Engineer: What is the target, and where does the binder sit on it?

Analyst: It is the BACK domain of At2g46260, a BTB/POZ domain-containing protein from Arabidopsis thaliana. The site takes in an acidic loop, the helices flanking it, and a neighbouring patch where a helix runs into another loop. All structures and binding effects here come from computation, not measurement.

Engineer: The target sequence is: QPLTDAAKQFLASRYKDITKFHDEVMALPLAGIEAILSSDDLQIASEDAVYDFVLKWARGQYSSLEDRREILGSRLALYIRFPYMTCRKLKKV

The starting binder, a 114-residue nanobody, is: DVQLQESGGGLVQAGGSLRLSCAASGSISSFYRVGWWRQAPGKEREFVARIIRGRRVSLADSVKGRFTISIDSAENTLALQMNRLKPEDTAVYYCFARDGSSYWGQGTQVTVSS

Modelled complex:
């Protein structure tokens, strides 16, 4: 069952400052991470910091490099700014 | 620190049109996400429209077919063209820009009379 718009808005509001709620956010499933990252009202130092956080989340949720590439490149790519990232950096995720 | 200023709000009759603009202290096209939310009296803020990386447009279902969002590179503004306005569109409209942290304007009032 996909998240409702209300549930997405609740998660985005509660976890606006993702560093304050680090452990809670790290435990969220993909749908929860998508809800937070798609938010227009986010509080974190930079889009690079968003990317670093998501990379850490993906490493905790997926042990396979192939799975992490798939999640970052196809599911989450719209929600994160790859700063000066190249295909080479994505190979190291 | 990013400064955003909305303009173009006002009173308009149902069925009418209005164009909102949002000026930014930096280049509007350089922000990761830009867009509009609105808040009617007694209600939560509601998403209206956004552009991601200057190309991917999303609109709330309630405004699809009636509202258009765009970046005017020549004027360095974010615009919201609102057509076929309804009394339900009455709200304060806020411009936002996100690049890590999100920045919000002060809002501009839109009032649609029946």
């Amino acid at each position: 069952q996909p998240l409702t718009d209300a549930a997405k808005q609740f998660l985005a509001s509660r976890y606006k400052d993702i560093t304050k709620f680090h452990d809670e956010v790290m435990a969220l499933p993909l749908a929860g991470i998508e809800a937070i990252l798609s938010s227009d009202d986010l509080q974190i130092a930079s889009e690079d910091a968003v990317y670093d956080f998501v990379l850490k989340w993906a490493r905790g949720q997926y042990s396979s490099l192939e799975d992490r590439r798939e999640i970052l490149g196809s599911r989450l790519a719209l929600y994160i700014r790859f700063p000066y990232m190249t295909c080479r950096k994505l190979k190291k995720v | 620190d990013v400064q955003l200023q909305e303009s173009g709000g006002g009173l308009v009759q149902a069925g009418g049109s209005l164009r909102l603009s949002c000026a930014a202290s930096g280049s509007i096209s350089s922000f990761y996400r830009v867009g509009w939310w609105r808040q009617a009296p007694g209600k939560e803020r509601e998403f209206v429209a956004r552009i991601i990386r200057g190309r991917r447009v999303s609109l709330a279902d309630s405004v699809k077919g009636r509202f258009t969002i765009s970046i005017d590179s020549a004027e360095n503004t974010l615009a919201l063209q609102m057509n076929r306005l309804k009394p339900e569109d009455t709200a304060v409209y806020y411009c936002f820009a996100r690049d890590g942290s999100s920045y919000w304007g002060q809002g501009t009032q839109v009032t649609v009379s029946s």

How do they meet?

Analyst: Numbering each chain sequentially, with no antibody scheme, the binder's CDR3 lies along the target's loop from Ser39 to Ser46. The binder's Arg33, Trp37, Arg50 and Phe96 gather around target Asp40, and its Trp104 meets Asp41. Binder Tyr32, in CDR1, rests on the patch from Leu78 to Arg81.

Engineer: Each trial edits the binder and is compared with the running best, initially this design. Is Arg53→Gly + Arg98→Ser likely to be harmful to binding?

Analyst: Yes, it is predicted to be harmful. Arg53 in CDR2 only grazes target Arg81, but Arg98 in CDR3 hydrogen-bonds to the target backbone at Leu37 and Ser39, lies against Leu42 and forms a salt bridge with Glu47. The variant has no reliable pose. Losing Arg98's reach is a plausible cause, though the pair cannot be separated.

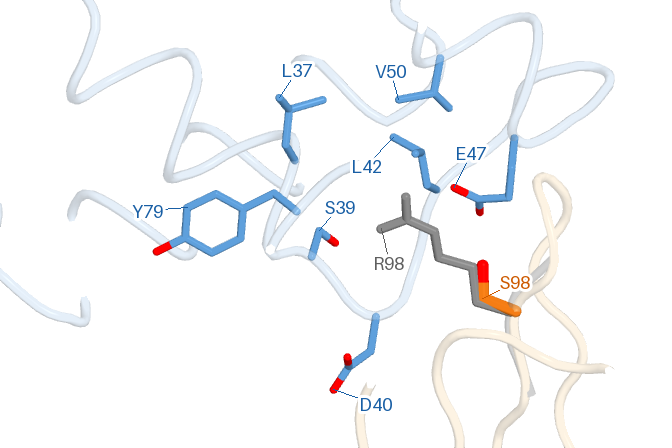
Arg98→Ser, overlaid on the earlier pose near target Leu37, Ser39, Leu42 and Glu47, with the old side chain gray, the new one orange and target residues blue. Dashes in these pictures mark polar contacts in a single prediction; only those that persist from model to model count as bonds in the text.

Engineer: Does Gly100→Ala reduce binding to the target?

Analyst: Yes, the prediction is that it does. This CDR3 glycine hydrogen-bonds through its backbone to target Glu47, and with alanine the binder's placement becomes uncertain. Alanine could make the same bond, so the contacts do not explain the loss.

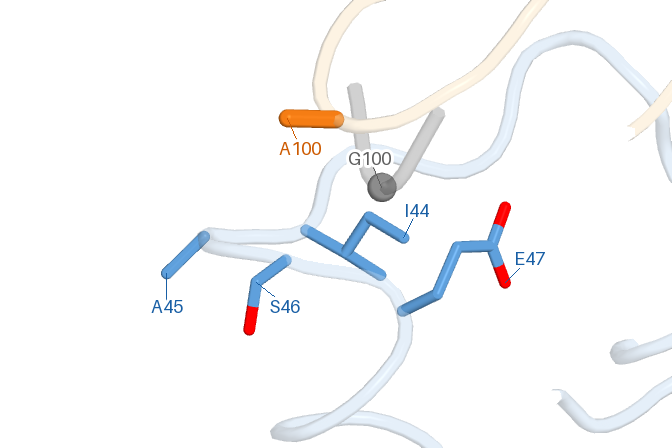
Gly100→Ala beside target Ile44, Ala45, Ser46 and Glu47.

Engineer: True or false: Arg98→Asn would boost the binder's affinity for the target.

Analyst: False; predicted affinity goes down, and no dependable pose emerges. This time position 98 changes alone. Asparagine can donate hydrogen bonds, but it is neutral and probably too short to reach the target backbone at Leu37 and Ser39 as arginine does.

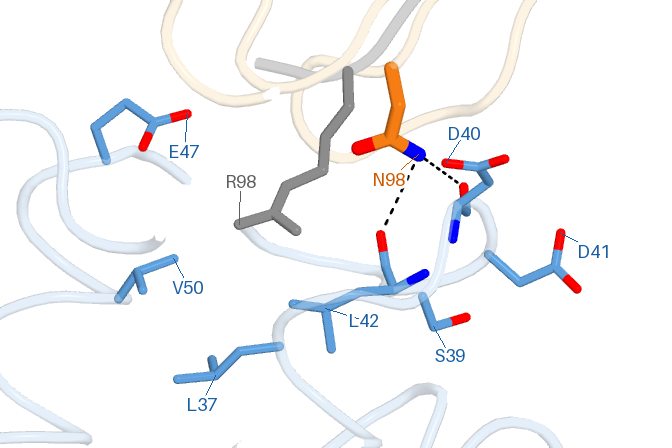
Arg98→Asn among target Leu37, Ser39, Leu42 and Glu47.

Engineer: If Phe96→Tyr were made, would you call the result a stronger or weaker binder?

Analyst: Weaker, as modelled. Phe96, at the base of CDR3, presses against target Asp40. Tyrosine adds only a hydroxyl, yet the complex no longer settles clearly. There may be little spare room among the binder side chains surrounding that aspartate.

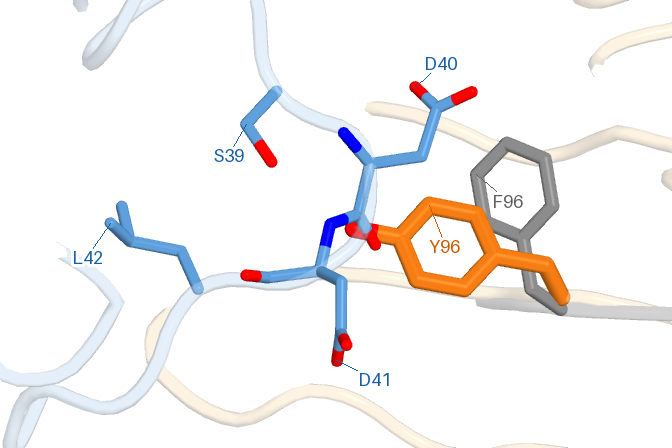
Phe96→Tyr, overlaid on the earlier pose near target Ser39, Asp40, Asp41 and Leu42.

Engineer: Gain, loss or no change from Gly100→Asn?

Analyst: A predicted loss. The glycine's backbone bond to target Glu47 cannot be followed into the variant, whose position is unresolved. Both replacements so far suggest this turn is sensitive in the starting design, without showing why.

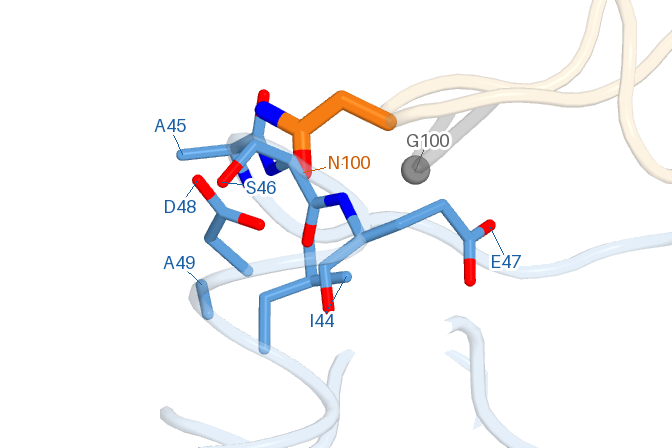
Gly100→Asn, overlaid on the earlier pose near target Ile44, Ser46, Glu47 and Asp48.

Engineer: Tell me what Ile28→Thr does to affinity for the target.

Analyst: It lowers the computed affinity and leaves the pose in doubt. Ile28 in CDR1 has no consistent contact with the target, so the interface offers no explanation. It might help shape its own loop.

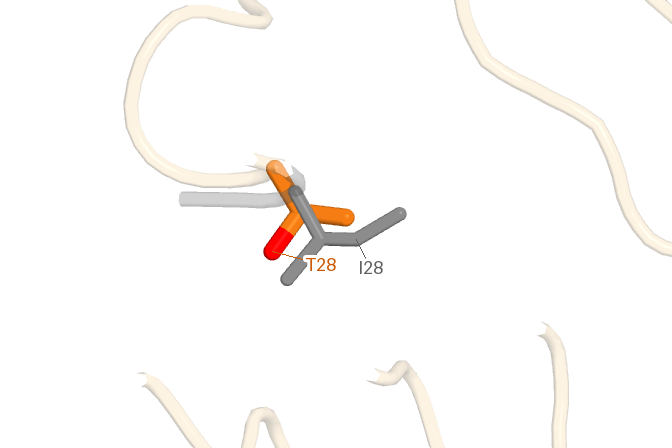
Ile28→Thr, overlaid on the earlier pose, with no target residue close enough to draw.

Engineer: Is Phe96→Met + Ser101→Ala likely to harm binding?

Analyst: Yes, likely harmful, with no convincing pose. Methionine replaces the flat ring against target Asp40 with a flexible chain. Ser101 in CDR3 bonds to the backbone of target Ile44 through both its own backbone and its hydroxyl, and alanine lacks the hydroxyl. Either edit could be responsible.

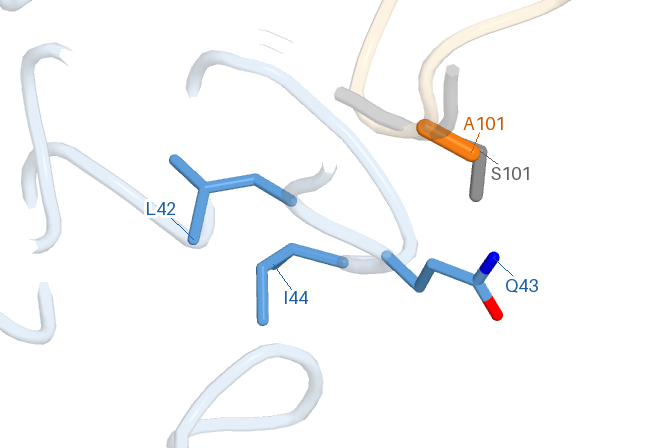
Ser101→Ala beside target Leu42, Gln43 and Ile44.

Engineer: Does Tyr32→Phe reduce binding?

Analyst: No, it increases predicted binding, and this becomes the running best. Tyrosine sits against target Glu47, Tyr79 and Arg81 and hydrogen-bonds to the backbone of Leu78, Tyr79 and Ile80. Phenylalanine gives up those bonds, keeps the packing and adds Ile80 to it. Perhaps the hydroxyl's bonds do not repay the cost of taking it out of water.

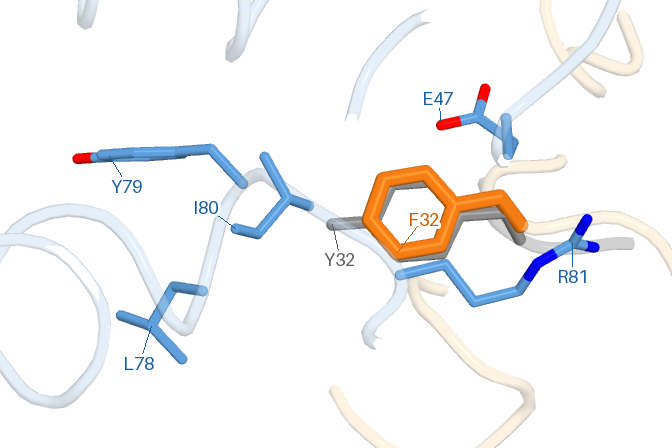
Tyr32→Phe among target Glu47, Leu78, Tyr79, Ile80 and Arg81.

Engineer: Carrying Phe32 forward, true or false: Phe32→Val would boost affinity.

Analyst: False; modelled affinity falls. Valine still touches target Glu47 but loses Tyr79, Ile80 and Arg81. Binder Ile52 picks up a contact with target Leu78, while hydrogen bonds disappear from Arg98 to target Ser39, Ser102 to Leu42 and Trp104 to Asp41. A side chain this short seems unable to span the patch, loosening the fit elsewhere too.

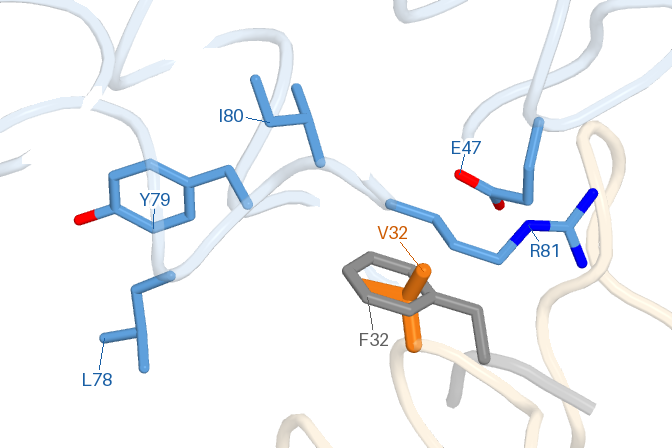
Phe32→Val near target Glu47, Tyr79, Ile80 and Arg81.

Engineer: Would Ser102→Tyr make a stronger or weaker binder?

Analyst: Much weaker, by prediction. Ser102 in CDR3 tucks against target Asp41, hydrogen-bonds to the backbone of Asp40 and Leu42, and also pairs backbone to backbone with Leu42. The tyrosine variant finds no trustworthy pose. A large ring probably cannot fit where the small hydroxyl meets the loop.

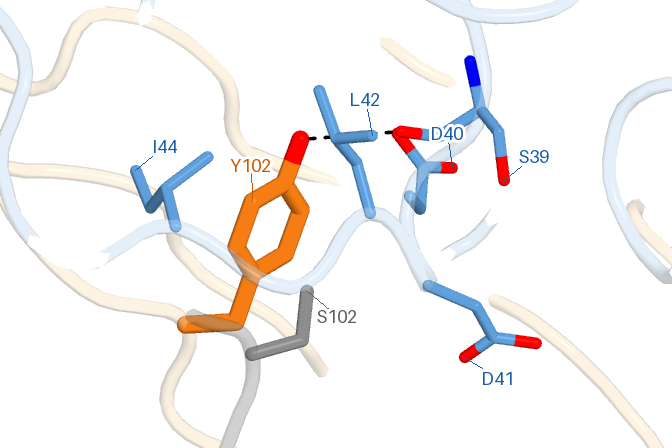
Ser102→Tyr beside target Asp40, Asp41, Leu42 and Ile44.

Engineer: Gain, loss or no change from Phe32→Asn + Ser101→Asn?

Analyst: A large predicted loss, with the binding geometry unresolved. Asparagine at 32 is short and polar, and may fail to cover target Tyr79, Ile80 and Arg81, much as valine does. The other asparagine replaces the hydroxyl that bonds to target Ile44. Their shares of the loss are unknown.

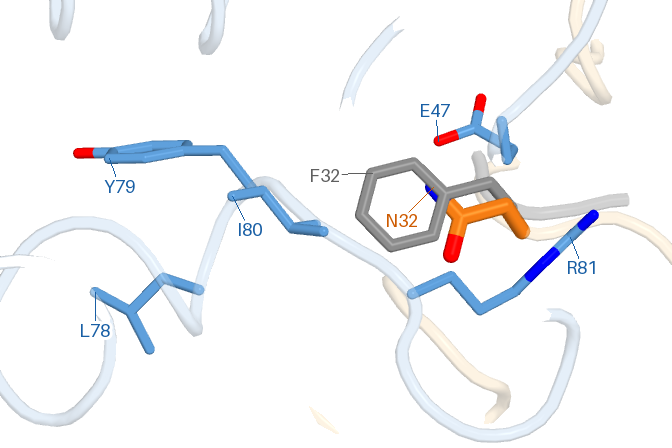
Phe32→Asn near target Glu47, Tyr79, Ile80 and Arg81.

Engineer: What does Ser101→Arg do to affinity?

Analyst: It raises the predicted affinity, giving a new running best. The serine's side-chain bond to target Ile44 goes, the backbone pairing stays, and binder Gly100 gains its own backbone bond to Ile44. So the hydroxyl is dispensable. Arginine forms no salt bridge; it may help by settling the loop or by adding positive charge near an acidic surface.

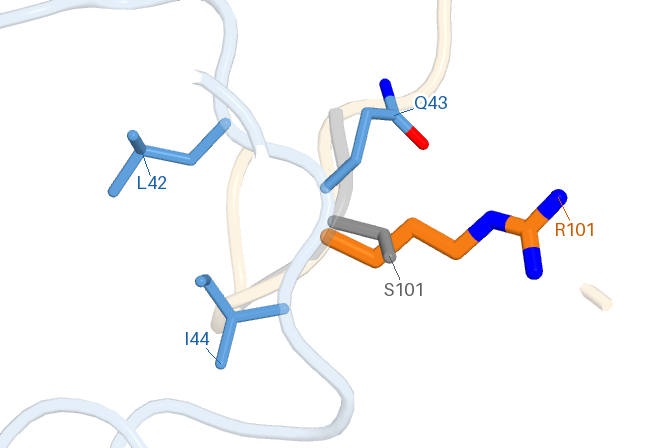
Ser101→Arg beside target Leu42, Gln43 and Ile44.

Engineer: With Phe32 and Arg101 in place, is Ser30→Arg + Ser102→Lys likely to be harmful?

Analyst: Yes, it is expected to be very harmful, and no clear pose remains. Ser30 in CDR1 just brushes target Arg81, so arginine there could bring like charges together. Lysine at 102 removes the hydroxyl that grips the backbone of target Asp40 and Leu42, at a position whose backbone now also bonds to Gln43. Lysine's charge might suit the aspartates, but its length may not. Neither edit is isolated.

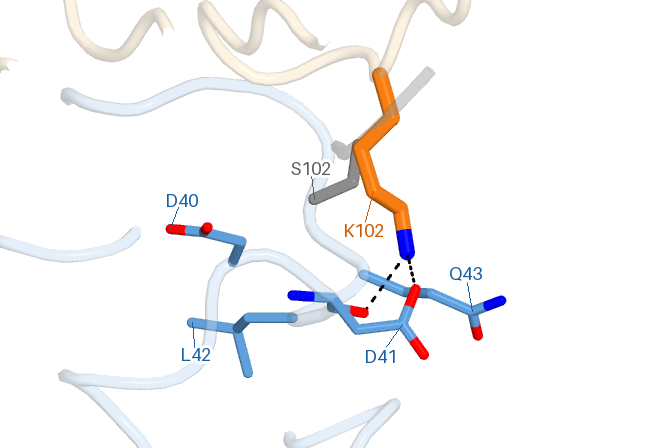
Ser102→Lys near target Asp40, Asp41, Leu42 and Gln43.

Engineer: Does Phe32→Gln + Gly100→Ala reduce binding?

Analyst: No, computed binding increases, and the pair enters the running best. Gln32 loses the ring's contact with target Glu47 but still lies along Tyr79, Ile80 and Arg81, and adds a hydrogen bond to Leu78's backbone. Ala100 keeps the backbone bonds to target Ile44 and Glu47 and now nestles against Ile44, Ser46 and Glu47.

Elsewhere, binder Ser30 gains a backbone bond to target Arg81, and Arg33 packs against Asp40. There are costs: binder Arg98 loses its salt bridge to Glu47, Arg56 leaves Leu78, and Arg53 loses a bond to Ile80's backbone and sits near the like-charged Arg81.

Alanine alone fares worse in the starting design, so its effect may depend on Gln32 or Arg101. Neither edit can take sole credit.

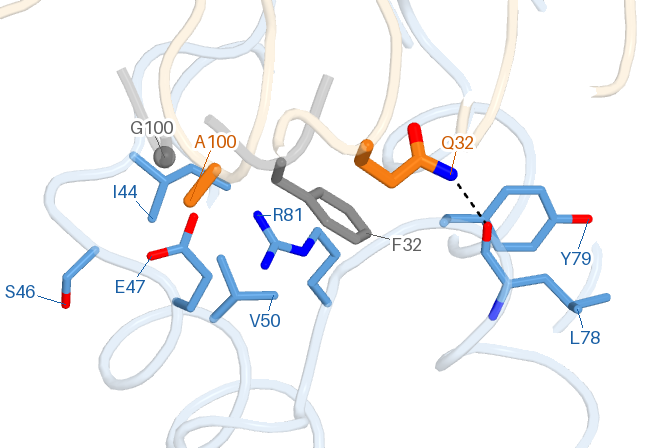
Phe32→Gln + Gly100→Ala among target Ile44, Ser46, Glu47, Leu78, Tyr79 and Arg81.

Engineer: From that design, true or false: Arg53→Ile + Ser102→Gly would boost affinity.

Analyst: False; predicted affinity drops sharply, and the pose is uncertain. Arg53 now hydrogen-bonds to target Ala77's backbone and leans on Arg81. Isoleucine would relieve the charge repulsion but forfeit that bond. Glycine at 102 removes the hydroxyl and makes the backbone more flexible. Both could contribute.

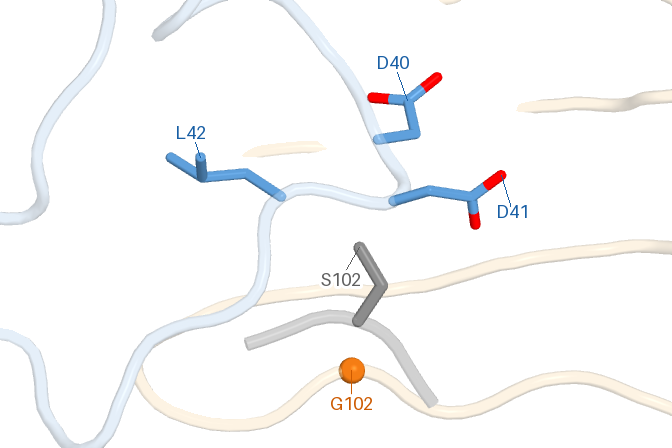
Ser102→Gly beside target Asp40, Asp41 and Leu42.

Engineer: And with Ser102→Ile alone, stronger or weaker?

Analyst: Far weaker in the prediction, again without a credible pose. Isoleucine is branched and nonpolar, and cannot reproduce serine's side-chain bonds to the backbone of target Asp40 and Leu42. Together with the other replacements here, this suggests that both small size and the hydroxyl matter.

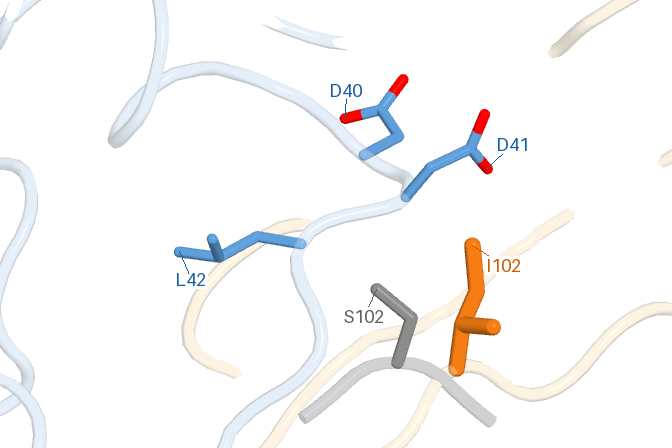
Ser102→Ile beside target Asp40, Asp41 and Leu42.

Engineer: Which design is best overall?

Analyst: The one carrying Tyr32→Gln + Gly100→Ala + Ser101→Arg, with position 32 passing through phenylalanine. It is predicted to bind far better than the start, with a confidently modelled interface. Its sequence is: DVQLQESGGGLVQAGGSLRLSCAASGSISSFQRVGWWRQAPGKEREFVARIIRGRRVSLADSVKGRFTISIDSAENTLALQMNRLKPEDTAVYYCFARDARSYWGQGTQVTVSS

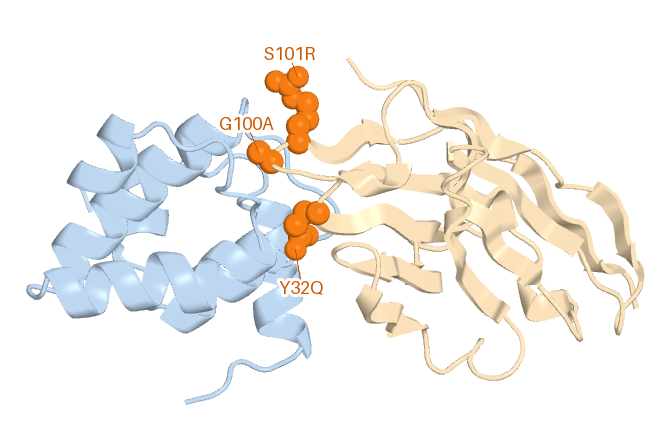
The whole final complex, with the target pale blue, the binder pale orange and side chains that differ from the start as orange spheres.

Engineer: So what does this target want from a binder?

Analyst: The predictions favor a close fit to the acidic loop and its exposed backbone. Target Asp40 is held by salt bridges from binder Arg33 and Arg50, a hydrogen bond from Trp37 and packing from Phe96, while Trp104 bonds to Asp41. Of these binder positions, only 96 is varied, and phenylalanine fares best. Binder position 98 favors arginine's long reach to the target backbone, and 102 favors serine's small hydroxyl.

At binder position 32, the predictions favor enough length to cover target Tyr79 through Arg81, whether from phenylalanine or from glutamine paired with Ala100. Backbone pairing with target Ile44 anchors the CDR3 turn, where Arg101 helps and Ala100 succeeds only alongside the other edits.

They argue against shortening 32 or 98, replacing Ser102, adding a hydroxyl at 96, or assuming that a residue away from the interface, such as Ile28, is free to change.